Engineer: The target is 2-amino-4-hydroxy-6-hydroxymethyldihydropteridine pyrophosphokinase from Oceanispirochaeta.

Its sequence: MNSYLGVGSNLDPKKNIKLALKELINQGFSIQKVSTHYRTEPLKHKENPSYINGIWCLNEYSGSRSSLKDILKNIETKCGRIRTDDPYSSRTLDLDIILHRDYISPDILTREFIFVPLLEIAPNLKLPGLGKLNACAAPSDRQRMQPLSDFTNELRRMIHE

The starting minibinder: MTREEIKEELTRLLEEVMELLESGRVDEAEAKVRRALEEVRSSGPGADSPIGRLAIRLLFILLLLINIYRNREDDDEDDIDRIVRAFRRELDD

Structure prediction before any mutation:
């Protein structure tokens, strides 16, 4: 049973996302698929930095949600701290559990930067107790999403090495 | 029913579901939401209207909230808050 991670970064995002993917692979995680990654810009607060967002499908991870969460938090700190000298900025990389066992992220039904790339790599995904994701999720039109094809291909090459 | 009447009903439903969930009555909360979902789906062309699709979507968000309570871990309070905020935001759209 696969798990799905949401990936985001708005500070040196290509470097931080690549470092995070490399670190997951080095820790022995098997990454089955990487979605298209998108540059996403806020429609309301255009002064905020844009993000790069994507979804990573992990082959079966047998640990608990808690253990996975602890691993992801460690990677966030390691990558974020390495890329910045700001001791108060540990949040330049976000790795969130989107789906793991019976846990379903609050954002899966409402955030286009979550469900669009997720449906790309898992078009028939069924959510525990809710049914098929494509029957439940609806676009909000609040977020512009520009595909980053070259960056996506770079990440996809990394998981095949 | 008018658009505003439907939105008022969904607001009351959220409040009722939260009260049931805080009391540990998870199965009752789920039954209430699934009954409401069946009512909307059986309304024929109304289910495909913009307000019908919104109602169905919000009812699925409530099922997600119930899933969090059924599978609750110690640090899920932030997830609960995010779902409630998402429900209210979608209702206002």
């Amino acid at each position: 049973m696969n798990s799905y991670l949401g990936v985001g970064s708005n500070l040196d995002p290509k470097k931080n996302i690549k470092l995070a993917l490399k670190e997951l692979i080095n820790q022995g995680f098997s990454i089955q698929k990487v979605s298209t990654h998108y540059r996403t810009e806020p429609l309301k607060h255009k002064e905020n930095p844009s993000y790069i967002n994507g979804i990573w499908c992990l082959n079966e991870y047998s640990g608990s949600r808690s253990s996975l969460k602890d691993i992801l938090k460690n990677i966030e700190t390691k990558c974020g701290r390495i890329r910045t000298d700001d001791p108060y900025s540990s949040r330049t990389l976000d790795l969130d559990i989107i789906l793991h066992r019976d846990y379903i992220s609050p954002d899966i039904l409402t955030r286009e930067f979550i469900f669009v790339p997720l449906l790309e790599i898992a078009p028939n995904l069924k959510l525990p107790g809710l049914g098929k994701l494509n029957a439940c999720a609806a676009p909000s039109d609040r977020q512009r999403m520009q595909p980053l094809s070259d960056f996506t291909n770079e990440l996809r090459r990394m998981i095949h090495e | 029913m008018t658009r505003e009447e439907i939105k008022e009903e969904l607001t009351r439903l959220l409040e009722e579901v939260m009260e049931l969930l805080e009391s540990g009555r998870v199965d009752e909360a789920e039954a209430k939401v699934r009954r409401a979902l069946e009512e909307v789906r059986s309304s024929g062309p109304g289910a495909d209207s913009p307000i019908g699709r919104l109602a169905i979507r919000l009812l699925f968000i409530l099922l997600l909230l119930i899933n969090i309570y059924r599978n609750r871990e110690d640090d899920d309070e932030d997830d609960i808050d995010r779902i409630v905020r998402a429900f209210r935001r979608e209702l206002d759209d």

Analyst: All structures and binding changes here come from computational prediction, not from laboratory measurement.

Engineer: In the first round, how would you describe the impact of the binder mutation L59A on binding?

Analyst: Positive, the predictions suggest, so A59 enters the baseline, the best design so far. Neither leucine nor alanine at this helix 3 position keeps a steady contact with the target. The neighboring binder F60 does gain packing against target L130, so the smaller side chain may help indirectly.

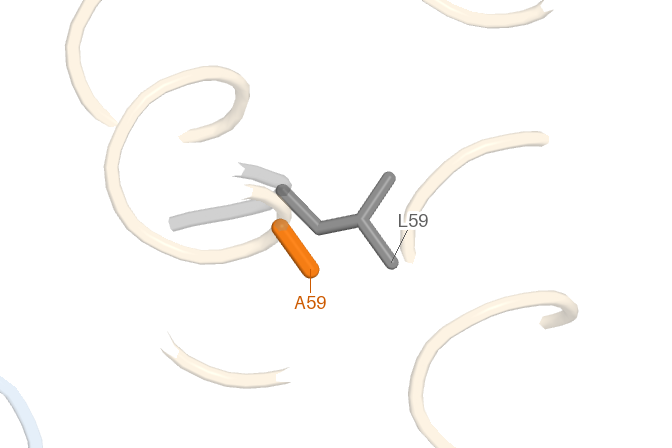
L59A, with the old side chain gray and the new one orange; target residues, blue in close-ups, are too distant to appear. Only one of the repeated predictions is pictured each time, with dashes for its possible hydrogen bonds; the text follows the consensus of the predictions, so the two can differ.

Engineer: Gain, loss or no change from R57N, also in helix 3?

Analyst: A predicted loss, so R57 stays. Arginine rests against target A138, while the shorter asparagine meets A137 instead. Elsewhere, binder L64 picks up target L130, and binder R82 loses its packing against target P106. These exchanges don't point to a clear cause.

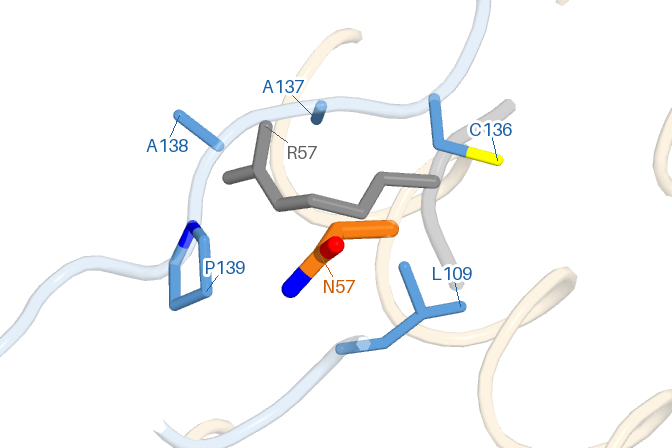
R57N beside target L109, C136, A137, A138 and P139.

Engineer: Evaluate R89E in helix 4: better binder, worse binder, or equivalent?

Analyst: Equivalent, as modelled, and it isn't kept. Arginine sits near another positive charge, target R111. Glutamate removes that pairing but makes no steady contact of its own, which suggests the repulsion costs little.

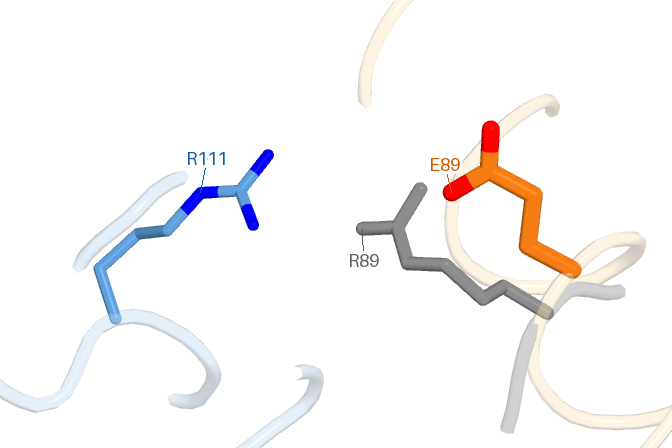
R89E with target R111.

Engineer: How does D75E, in the loop before helix 4, affect binding?

Analyst: Negligibly, by prediction, so the baseline keeps D75. Aspartate forms a salt bridge with target K69, and the longer glutamate reaches both K69 and K73. Bridges to flexible lysines often add little in water, which may be the case here.

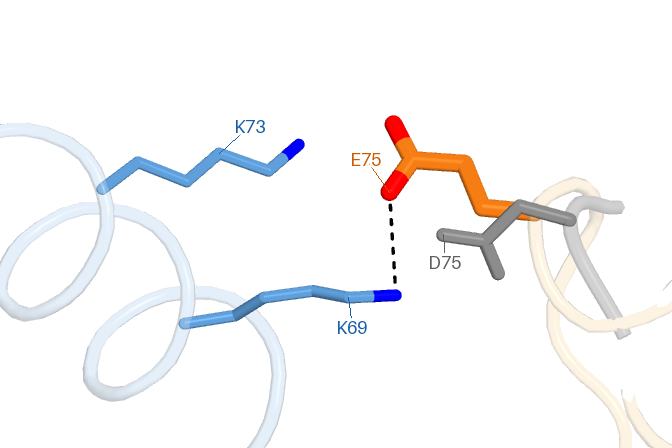
D75E with target K69 and K73.

Engineer: Is R82D in helix 4 a gain, a loss or no change?

Analyst: A computed loss, and R82 remains. Arginine lies against target P106 and forms a salt bridge with target D107. Aspartate only grazes the proline and cannot pair with another acid, so both reach and positive charge probably matter.

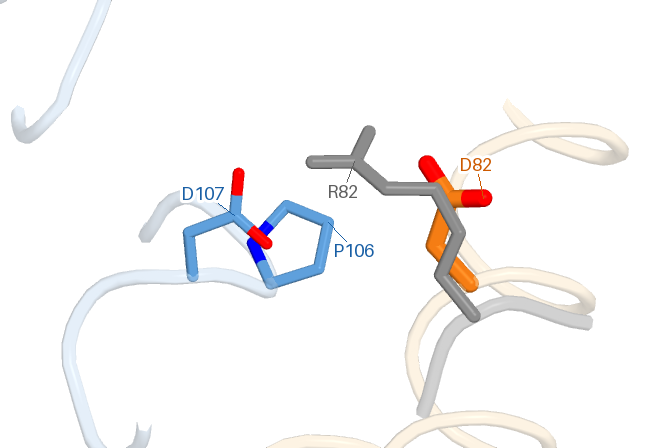
R82D with target P106 and D107.

Engineer: Does N67Y in helix 3 make a better, worse or equivalent binder?

Analyst: A far better predicted binder, and Y67 joins A59 in the baseline. Asparagine hydrogen-bonds to the backbone of target D102 and touches I104. Tyrosine does both while also packing against target D102 and P128, so its broad ring plausibly adds buried surface without sacrificing the polar bond.

The surroundings shift too. Binder I68 gains target P106, and binder A86 gains target T110. Binder F60 and E73 lose their packing with target L130 and R65, respectively, and binder D75 loses its bridge to target K69.

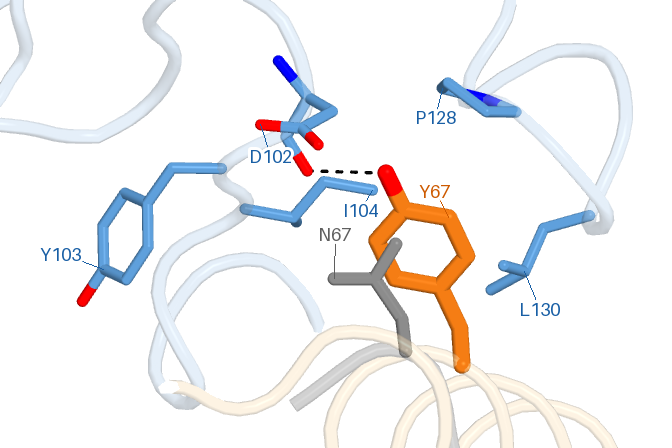
N67Y among target D102, Y103, I104, P128 and L130.

Engineer: What impact does F60N, in the same helix, have on binding?

Analyst: Little is expected, and F60 stays. Both side chains contact target C136, so that contact apparently doesn't require an aromatic ring.

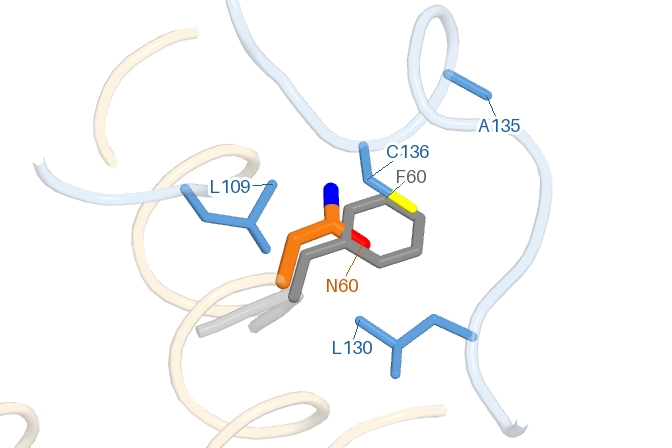
F60N near target L109, L130, A135 and C136.

Engineer: This round applies R57N to the baseline containing Y67. Gain, loss or no change?

Analyst: No real change is predicted, so it isn't adopted. Arginine now only brushes target C136 and A138, and asparagine again meets A137. Binder Y67 gains target G129, binder R89 gains packing and a backbone hydrogen bond with target R142, and binder I61 loses target L109. The same mutation hurts the earlier baseline; perhaps arginine contributes less here, leaving less to lose.

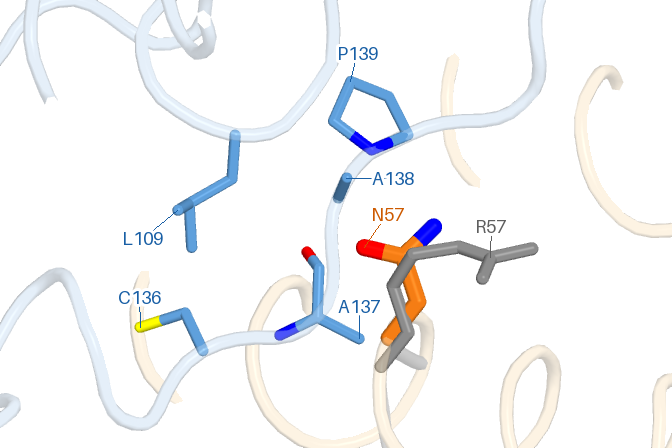
R57N with target L109, C136, A137, A138 and P139.

Engineer: And R57F at that position: better, worse or equivalent?

Analyst: A better binder, as computed, and F57 is carried forward. Where arginine hardly reaches the surface, phenylalanine settles against target L109, T110, A137 and A138. This largely nonpolar patch seems to suit a hydrophobic ring better than a charged or small polar group. Binder E73 also regains packing with target R65, binder E90 replaces A86 against target T110, and binder I61 loses target L109.

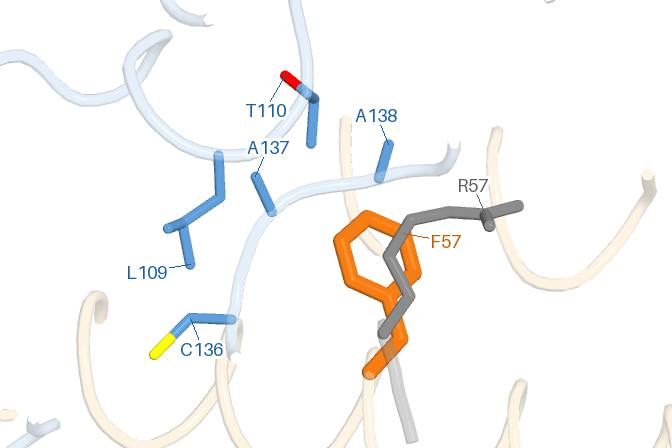
R57F among target L109, T110, C136, A137 and A138.

Engineer: How would you describe the effect of D93Q, at the binder's C-terminus?

Analyst: Negligible in the predictions, so D93 is retained. Aspartate has no lasting target contact, whereas glutamine hydrogen-bonds to target R142. A bond from a chain end may be too loosely held to matter.

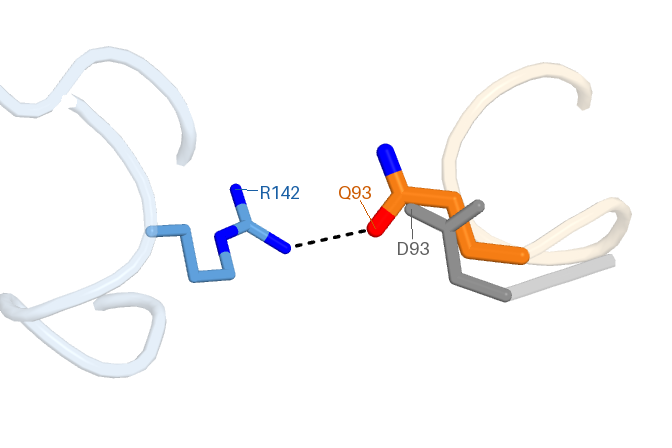
D93Q with target R142.

Engineer: Gain, loss or no change from D92A, at the end of helix 4?

Analyst: Essentially no computed change, and the baseline stands. Neither residue engages the target steadily, so removing the charge leaves no partner unpaired across the interface.

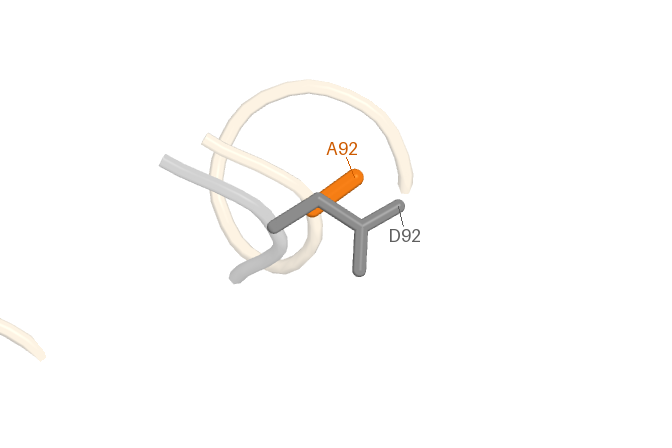
D92A, with no target residue near enough to draw.

Engineer: Evaluate N71R in helix 3: better, worse or equivalent?

Analyst: Equivalent by prediction, so N71 stays. Asparagine skims target R65 and D102. Arginine lies against D102 and forms a salt bridge with it, but binder E73 loses its packing with target R65. That loss, or the cost of drawing charges out of water, may offset the new pair.

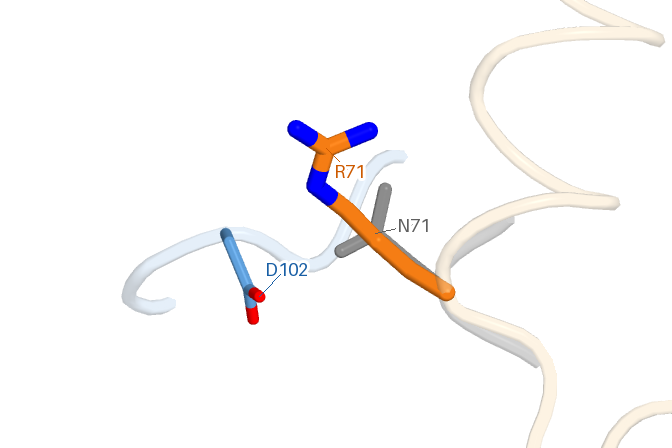
N71R with target D102.

Engineer: What does L64R, also in helix 3, do to binding?

Analyst: The predicted effect is strongly negative, and L64 is kept. Leucine nestles among target I104, P106 and L109. Arginine still touches I104 and L109, trades P106 for L130, and hydrogen-bonds to the backbone of target I104 and S105. Those bonds probably cannot repay burying a charge among nonpolar side chains. The disturbance also spreads: binder I68 loses target P106, and binder E90 loses both target T110 and its salt bridge with target R142.

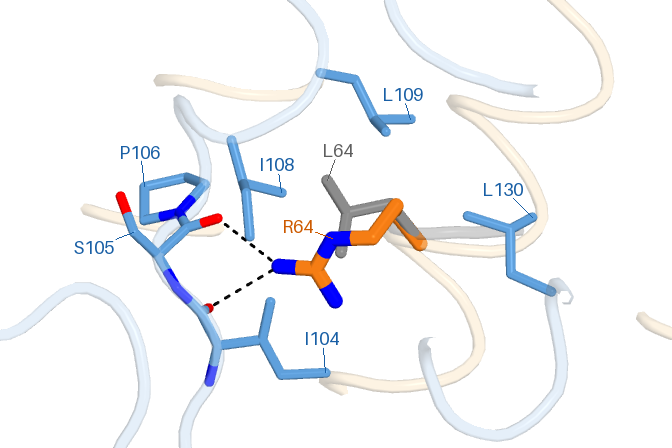
L64R among target I104, S105, P106, I108, L109 and L130.

Engineer: Does Y67Q bring a gain, a loss or no change?

Analyst: A modelled loss, so the baseline keeps Y67. Glutamine still touches target P128, but gives up the backbone hydrogen bond to target D102 and the packing against D102 and I104. Binder I61 and E90 both lose target T110 as well. With asparagine and glutamine each falling short of tyrosine, an amide appears unable to cover this patch as the ring does.

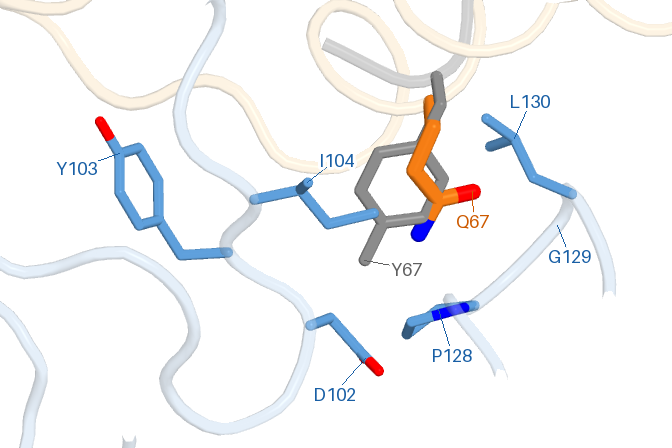
Y67Q among target D102, Y103, I104, P128, G129 and L130.

Engineer: Is the binder better, worse or equivalent with D93G?

Analyst: It is expected to be equivalent, and the mutation is left out. Neither aspartate nor glycine holds a target contact. Together with D93Q, this suggests that the terminal side chain matters little.

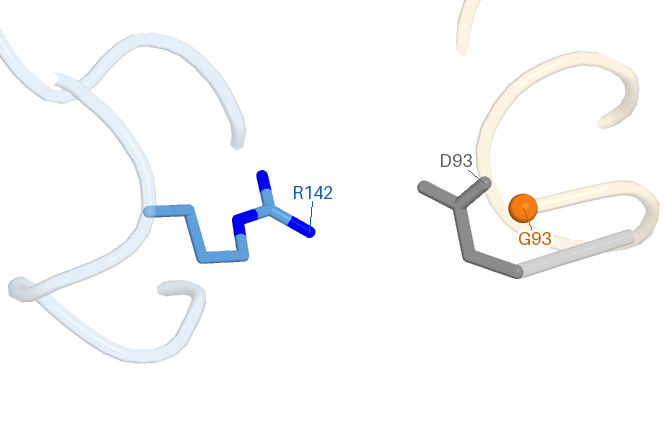
D93G with target R142.

Engineer: Which design comes out best overall?

Analyst: The one carrying L59A, N67Y and R57F. It is predicted to bind far better than the start, and its interface is modelled with confidence.

Its sequence: MTREEIKEELTRLLEEVMELLESGRVDEAEAKVRRALEEVRSSGPGADSPIGRLAIFLAFILLLLIYIYRNREDDDEDDIDRIVRAFRRELDD

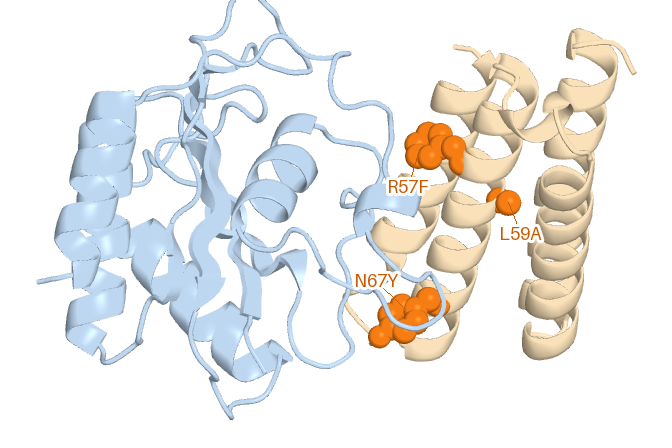
The whole final complex, with the target pale blue, the binder pale orange and the side chains changed from the start as orange spheres.

Engineer: What does this target want from a binder?

Analyst: The predictions favor hydrophobic packing along binder helix 3. That means an aromatic ring at 57 against target L109, T110, A137 and A138, and leucine at 64 against target I104, P106 and L109. At 67 they favor tyrosine, which spans target I104 and P128 while bonding to the D102 backbone. In helix 4, they prefer a long, positive side chain at 82, beside target P106 and D107. Alanine is preferred to leucine at 59, apparently indirectly.

Other modelled contacts surround this core, though no round tests them. Binder I61 meets target T110, binder L63 meets target L130, and binder I68 and I83 meet target P106. Binder E73 and D76 pair with target R65, while binder R34 and D79 hydrogen-bond to the target's G129 backbone and Y103, respectively.

The predictions argue against arginine at 64, aspartate at 82 and an amide in place of the ring at 57 or 67. Position 60 tolerates asparagine, and extra polar contacts from 71, 75 or 93 bring no clear benefit, nor do the charge changes at 89 and 92. Here they reward covering the target's nonpolar patches more than adding bonds around the edge.